# Mutations in an antibody Fv directed at a bacterial WW domain-containing protein

The target is a WW domain-containing protein from Pseudomonadota, and the sequence used here may represent a single domain of it. The site is made of loops, which the binder, an antibody Fv, engages with both VH and VL.

Target sequence: MTKMDTHDAQPDWADAPEGEGWNWLAQDADGRWFWYRTEPQLNWSGGVWRSNSRNQRPAGEGAPDPDWDRTLRRRPGAKE

Starting design: VH: QVQLQESGPGLVKPSETLSLTCTVSGFSDTSYFDHWVRQAPGKGLEWLGVIQYDGSTYYNTPFTSRLTISVDTSKNQFSLKLSSVTAADTAVYYCARTVLSKGNHWGQGTLVTVSS VL: EIVLTQSPDFQSVTPKEKVTITCRASQSVLILLHWYQQKPDQSPKLLIKHAAVLISGIPSRFSGSGSGTDFTLTINSLEAEDAATYYCQQSFSAPLTFGQGTKLEIK

Predicted structure:
Amino acid sequence: MTKMDTHDAQPDWADAPEGEGWNWLAQDADGRWFWYRTEPQLNWSGGVWRSNSRNQRPAGEGAPDPDWDRTLRRRPGAKE
Amino acid sequence: QVQLQESGPGLVKPSETLSLTCTVSGFSDTSYFDHWVRQAPGKGLEWLGVIQYDGSTYYNTPFTSRLTISVDTSKNQFSLKLSSVTAADTAVYYCARTVLSKGNHWGQGTLVTVSS
Amino acid sequence: EIVLTQSPDFQSVTPKEKVTITCRASQSVLILLHWYQQKPDQSPKLLIKHAAVLISGIPSRFSGSGSGTDFTLTINSLEAEDAATYYCQQSFSAPLTFGQGTKLEIK
């Protein structure tokens, strides 16, 4: 059982990578979640969000979501 | 609210270059992908390629040597050039724009006939 | 290249009947399979994205299902206006590809 699988399909912000700026979270079509330092963009194919690889880190896997293209989340209270 | 309209010559001679422009009007987001799709008379749909808002492109394999897709942001247009055409390139050509999770939009299509 | 094979190629159907169209992919496309309707002399119109997500404004008689390689478009109570050609399309891997189409006619 992962820490995000009881009632919430989203990774916990407390588990974000150390360092400044990990303020974005999104799920790819296959269910993988990623942390991002910069706002990721939908790709035209592949069912993935895109960003510079230095600004992306694995955040775990959840159940695939047919609305994966609407899973972009900004960290609550993050500075602009 | 977004509208797409194809324009260009309806008749092109063999060996010449087919050139079409898609004019986009209405409000548009900053993240979108512009596609060209064609359909030979009585046949199915064939994806030709895509251009991103940043100008990068991807072309379907059979067309990589003949196809150029480009964008002119000052005119809200994107274009298709297909060189060295033959009768097999006769088709209705559609432009389309996909806008993140908001949907997609297609032009009406324009028939281009390749004939002597 | 991912080949999409639809079945049937053609179907003549009576209004109010349930219609099922299948699409089989040559390799997994996850849920990145979309359904379009095309009426004569019109551009394609997106009905369903991501296998099963109905597009806003599309009648609820349309539904989609499947994942991986096997997908189904269902029209639960066919209307006369549903006579058209239906295409599946995948966006998992470039090049983007369409199925060969399924033409529905009204008896």

The site comprises target residues A29 and D30, the stretch from Q41 to G47, R50, and the stretch from P64 to R70. Numbering is sequential along each chain and follows no antibody scheme. Binder residues are marked VH or VL.

All structures and binding effects described here are computed, and none has been measured. Each candidate is made from, and compared with, the template, meaning the best design up to that point.

## 1. VL A94R

VL A94R is predicted to destabilize the complex severely. In the template, this CDR-L3 alanine rests against target W44, whereas the arginine variant cannot be placed reliably on the target. A long, charged side chain is probably hard to accommodate where a methyl group meets the tryptophan.

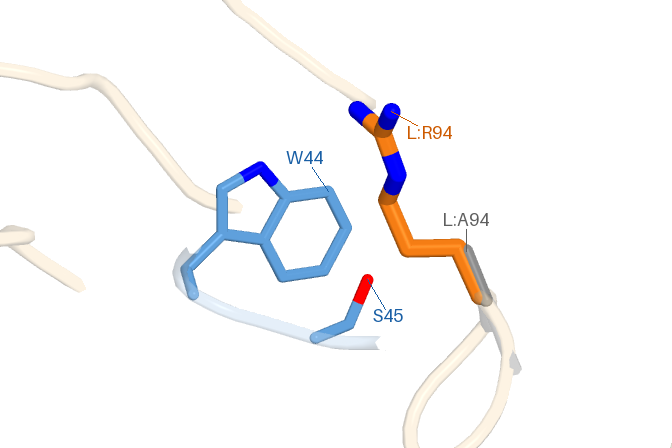
VL A94R overlaid on the template pose, with the old side chain in gray, the new one in orange, and target W44 and S45 in blue. In every panel, a dashed line is a polar contact in that particular model; the text follows the consensus of the predictions, so the two can differ.

## 2. VH Y58H + VL S91R

The candidate VH Y58H + VL S91R scores far below the template. The histidine in CDR-H2 still lies against target W44, as the tyrosine does. The arginine in CDR-L3 keeps the main-chain hydrogen bond with target G46 and adds a hydrogen bond to the backbone of target W44. These contacts do not explain the decline. A smaller, more polar ring or a partly buried charge could each carry a cost.

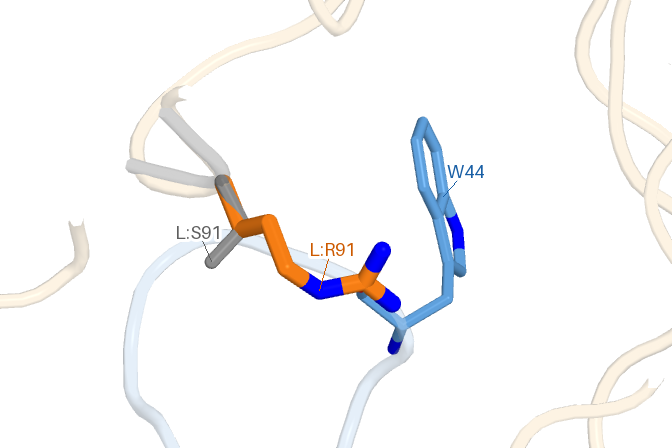
VL S91R beside target W44.

## 3. VL K49W + VL L96T

VL K49W + VL L96T is strongly disfavored by the calculation. The framework residue VL K49 forms a salt bridge with target D69, close to the like charge of target R70, while tryptophan makes no lasting contact. VL T96 in CDR-L3 still meets target W44, though threonine offers less nonpolar surface than leucine.

Other contacts shift too: target A29 and G46 trade their packing with VL L32 for VL L30 and VL F92, respectively, and VH S101 no longer rests on target D69. The missing salt bridge is a plausible cause, but the mutations are not separated here.

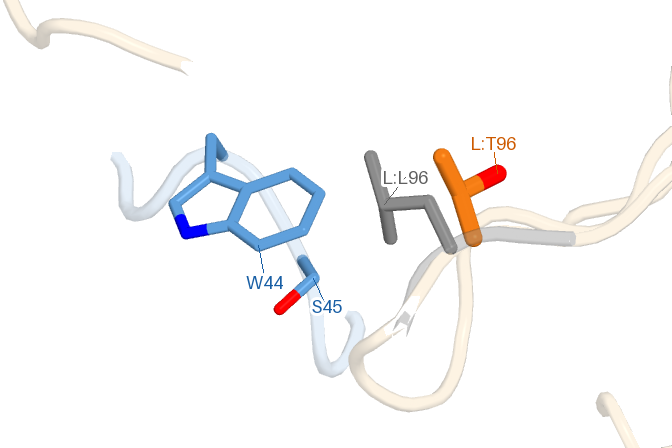
VL L96T with target W44 and S45.

## 4. VH Y58I + VL L30K

With VH Y58I + VL L30K, the candidate comes out far behind in the prediction. The template sets VH Y58 against target W44 and VL L30, in CDR-L1, against target D30. Lysine might seem a natural partner for that aspartate, but the modelled arrangement is too uncertain to show any such pairing. Loss of the aromatic ring beside target W44 may contribute, although either mutation could be responsible.

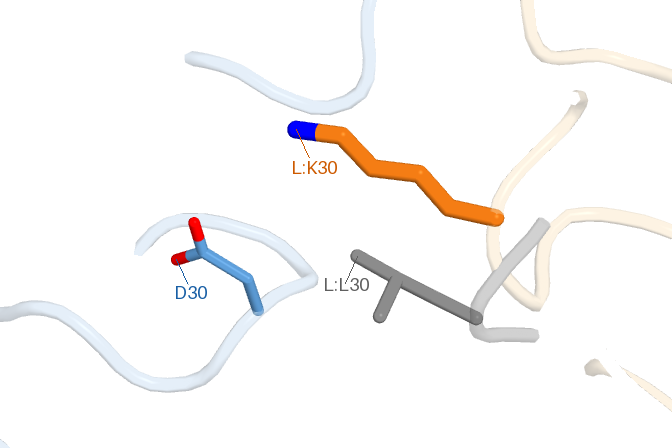
VL L30K near target D30.

## 5. VL L32T

The predicted effect of VL L32T is strongly negative. This CDR-L1 leucine sits where separate loops converge, touching target A29, G46, G47 and W68. With threonine, no dependable binding geometry emerges. The shorter, more polar side chain presumably cannot fill the junction as leucine does.

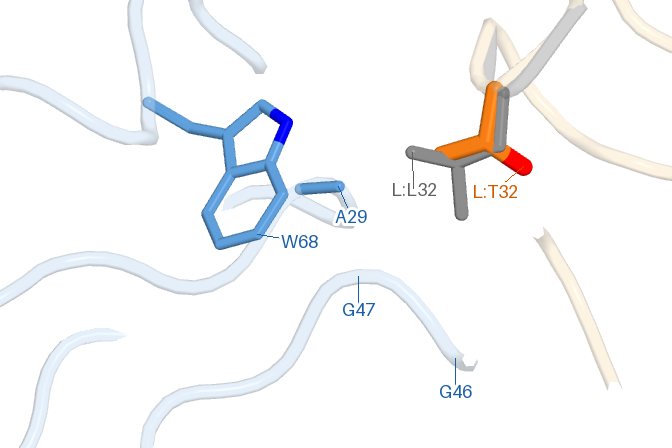
VL L32T overlaid on the template pose, among target A29, G46, G47 and W68.

## 6. VL L32Y + VL H50V

VL L32Y + VL H50V scores far below the template. Tyrosine brings a bulky ring to the junction occupied by VL L32. Valine removes a CDR-L2 histidine that hydrogen-bonds to target W68 and the backbone of target P66, and lies against target W68 and D69. The candidate's own contacts cannot be assigned with confidence, so crowding and lost hydrogen bonds are both only possible explanations.

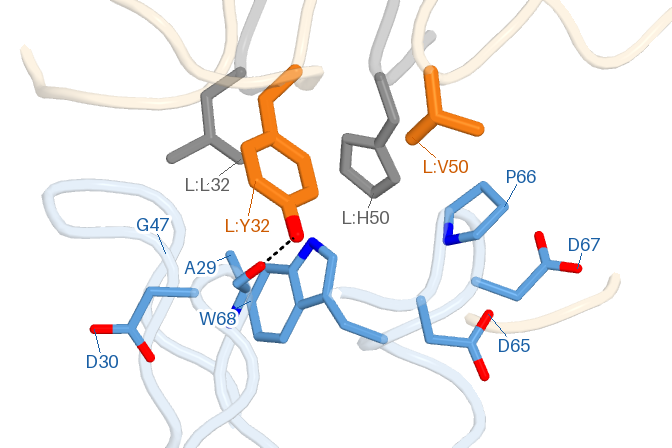
VL L32Y + VL H50V with target A29, D30, G47 and D65 to W68.

## 7. VL S91M + VL A94V

The calculation strongly disfavors VL S91M + VL A94V. Both CDR-L3 positions keep their contacts: VL M91 makes the main-chain hydrogen bond with target G46, and VL V94 touches target W44. Farther away, VL H50 loses its hydrogen bond to target W68, and VL K49 is no longer close to target R70. The larger side chains may nudge the target out of its fit against the rest of VL.

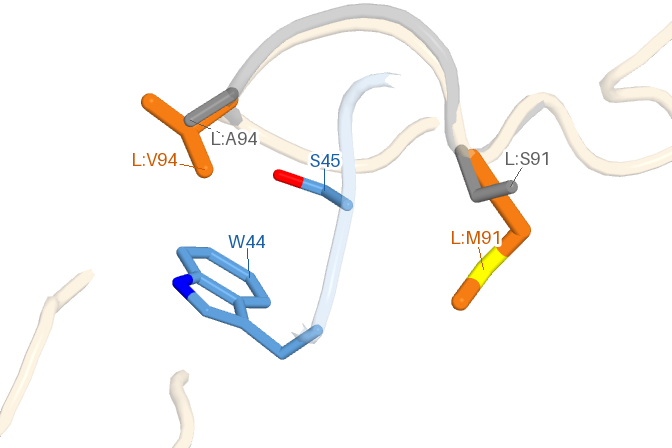
VL S91M + VL A94V beside target W44 and S45.

## 8. VH S31L + VL V53N

VH S31L + VL V53N comes out behind in the prediction. In CDR-H1, the serine's hydrogen bond to target Q41 gives way to a glancing contact from leucine. In CDR-L2, asparagine exchanges the valine's nonpolar contact with target P66 for hydrogen bonds to that residue's backbone and to target D67. Packing is also lost between VH S101 and target D69, and between VL L32 and target G46. The new hydrogen bonds, which must compete with water, apparently do not make up for these losses.

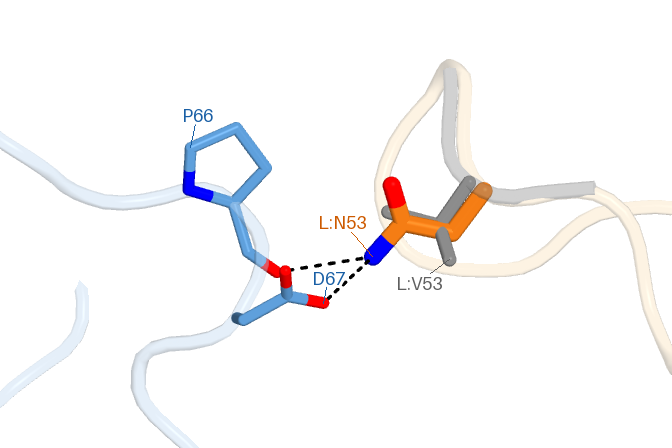
VL V53N with target P66 and D67.

## 9. VL K49E + VL H50E

VL K49E + VL H50E is predicted to destabilize the complex greatly. It replaces both the lysine paired with target D69 and the histidine hydrogen-bonded to target P66 and W68, and the Fv finds no well-defined position. Although target R70 could attract a glutamate, the same loop carries D65, D67 and D69, so added negative charge is likely to be repelled overall.

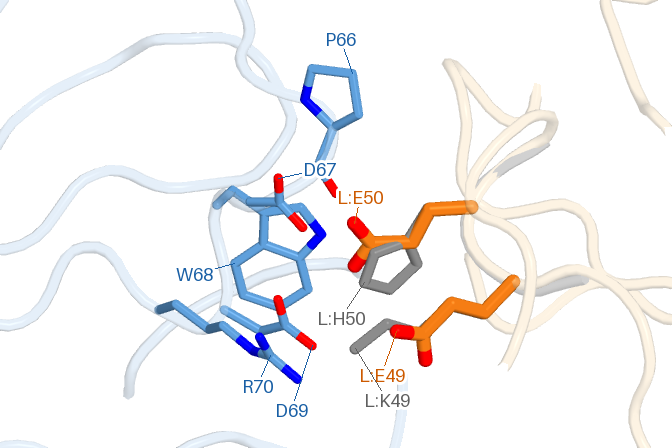
VL K49E + VL H50E overlaid on the template pose, alongside target P66 to R70.

## 10. VL L32M

For VL L32M, the predicted effect is negative, and the starting design remains the template. Methionine preserves the contacts with target G47 and W68 but gives up those with target A29 and G46, while VL F92 comes to rest against the glycine left uncovered. Hydrophobicity alone therefore seems insufficient. The forked end of leucine probably fills this junction better than an unbranched chain.

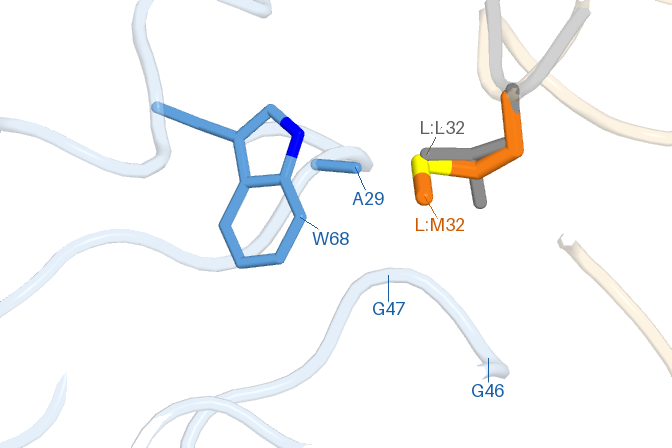
VL L32M among target A29, G46, G47 and W68.

## 11. VL I31L + VL A52S

VL I31L + VL A52S scores above the template, and both mutations are carried forward. In CDR-L1, isoleucine reaches only target P66, whereas leucine spans target P64 and P66. In CDR-L2, the alanine has no consistent contact and the serine just grazes target P66. VL H50 also gains packing against that proline. Fuller coverage of the nonpolar proline rings plausibly accounts for the gain, though neither mutation is tested alone.

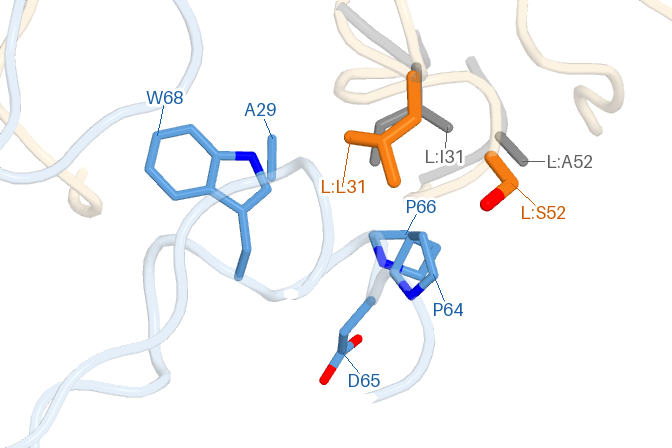
VL I31L + VL A52S with target A29, P64, D65, P66 and W68.

## 12. VH F33S + VL L30N

VH F33S + VL L30N comes out about level in the prediction and is not adopted. VH F33 in CDR-H1 lies across target L42, N43 and W44, while serine only brushes the tryptophan. Likewise, VL N30 keeps just a trace of the leucine's contact with target D30. The thinner contacts do not explain the unchanged outcome, which suggests that these side chains may matter less than their positions imply.

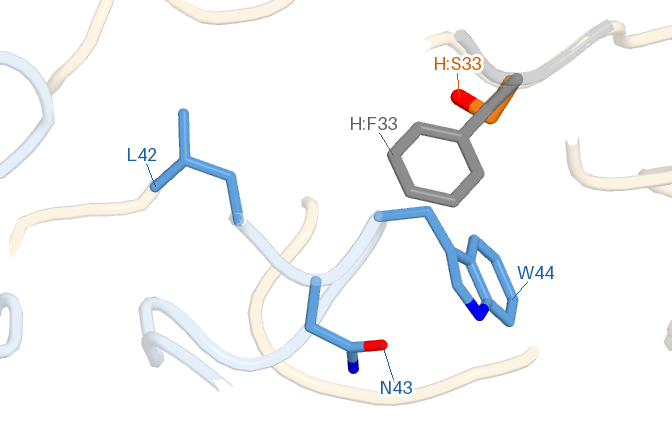
VH F33S beside target L42, N43 and W44.

## 13. VL L31I + VL V53T

The predicted effect of VL L31I + VL V53T is large and negative. Restoring isoleucine removes the contact with target P64, and threonine merely skims target P66 and D67 where valine sits firmly on the proline. Both mutations reduce nonpolar coverage of the target's prolines. This fits the interpretation of candidate 11, but the share due to each is unknown.

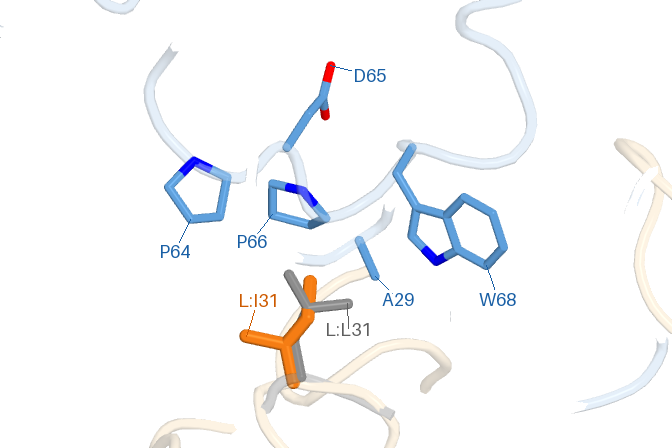
VL L31I with target A29, P64, D65, P66 and W68.

## 14. VH Q52E + VH L100P

VH Q52E + VH L100P is favored by the calculation and becomes the template. Before the change, VH Q52 in CDR-H2 touches target W44 and hydrogen-bonds to target R50. Glutamate, of nearly the same size, forms a salt bridge with that arginine instead. In CDR-H3, proline keeps the leucine's contact with target L42. The benefit may come from charge pairing, from a stiffer CDR-H3, or from both.

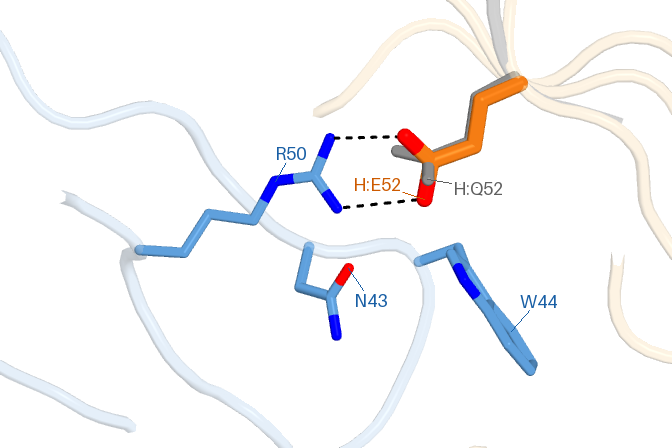
VH Q52E near target N43, W44 and R50.

## 15. VL L96Y

VL L96Y comes out far behind the template in the prediction. The leucine is part of the nonpolar lining around target W44, and with tyrosine the complex can no longer be modelled reliably. The larger, rigid ring probably intrudes on space that the tryptophan needs.

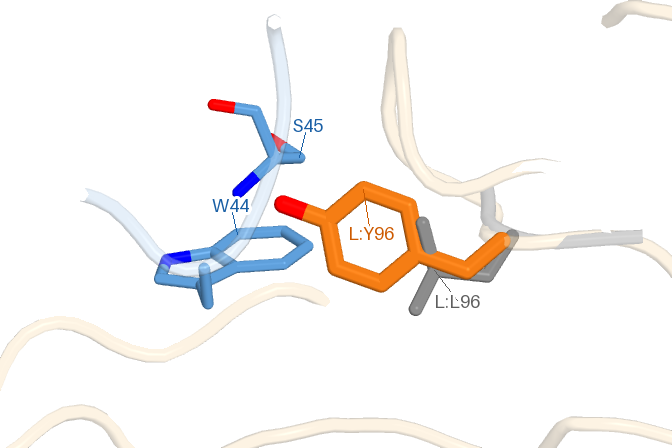
VL L96Y overlaid on the template pose, beside target W44 and S45.

## 16. VL K49H

VL K49H is predicted to be strongly destabilizing. The lysine's salt bridge to target D69 is present in the template, whereas the candidate has no trustworthy placement. Histidine is shorter and mostly uncharged at neutral pH, so it is unlikely to sustain that pairing. This single mutation supports the inference that losing the lysine also hurts candidates 3 and 9.

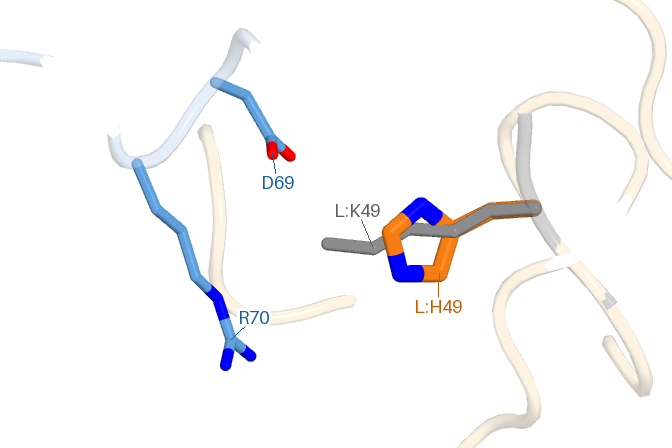
VL K49H overlaid on the template pose, near target D69 and R70.

## 17. VH S101P

VH S101P is predicted to stabilize the complex and is retained. In the current template, this CDR-H3 serine makes only marginal contact with target L42, D69 and R70, while proline sits closely against each of them. Its ring adds nonpolar surface between the target's loops and, next to VH P100, may hold CDR-H3 in a suitable shape.

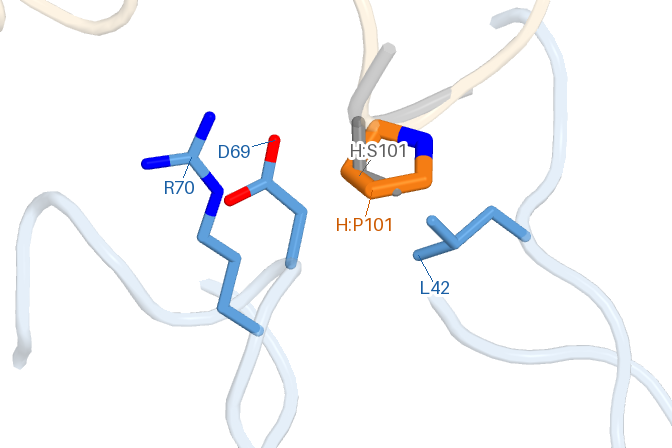
VH S101P with target L42, D69 and R70.

## The resulting design

The best design overall is candidate 17, which carries VH Q52E + VH L100P + VH S101P + VL I31L + VL A52S. It scores far above the starting design, and its interface is predicted with confidence.

Final sequences: VH: QVQLQESGPGLVKPSETLSLTCTVSGFSDTSYFDHWVRQAPGKGLEWLGVIEYDGSTYYNTPFTSRLTISVDTSKNQFSLKLSSVTAADTAVYYCARTVPPKGNHWGQGTLVTVSS VL: EIVLTQSPDFQSVTPKEKVTITCRASQSVLLLLHWYQQKPDQSPKLLIKHASVLISGIPSRFSGSGSGTDFTLTINSLEAEDAATYYCQQSFSAPLTFGQGTKLEIK

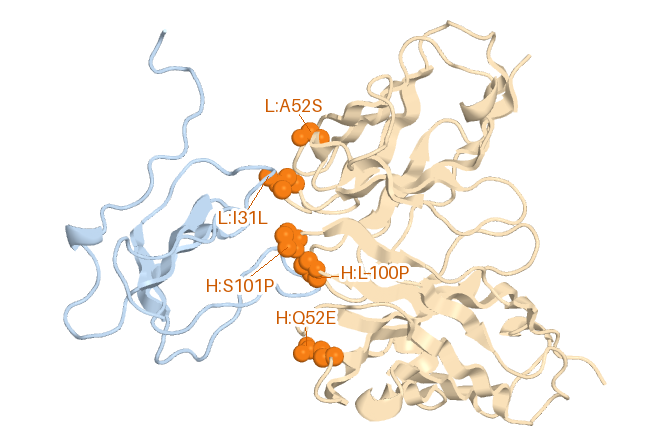
The whole final complex, with the target in pale blue, the binder in pale orange, and side chains that differ from the start as orange spheres.

## What the predictions favor at this site

The predictions favor a close-fitting, largely nonpolar enclosure for target W44, formed by VH W47, VH V50 and VH Y58 with the small VL A94 and the aliphatic VL L96. VH F33 also borders it but appears more replaceable, at least together with VL L30. Nearby, the backbones of VL S91 and VL F92 hydrogen-bond to target G46, and leucine is the preferred residue among those tried at VL 32, where the target's loops meet.

Along target P64 to R70, the favored arrangement has VL L31 and VL V53 covering the prolines, VL H50 supplying hydrogen bonds, and the positive VL K49 pairing with target D69. Proline is favored at VH 101, the only gain traced to a single mutation. An acidic VH E52 facing target R50 is favored jointly with VH P100, as is VL L31 with VL S52.

The calculation disfavors larger side chains at VL 94 and VL 96, replacement of VL K49 or VL L32, and combinations that enlarge VL S91, replace VH Y58 or VL H50, or make VL V53 polar. Extra hydrogen bonds do not rescue the candidates that gain them. The predicted improvements come from keeping the central contacts intact while refining the packing and charge pairing around them.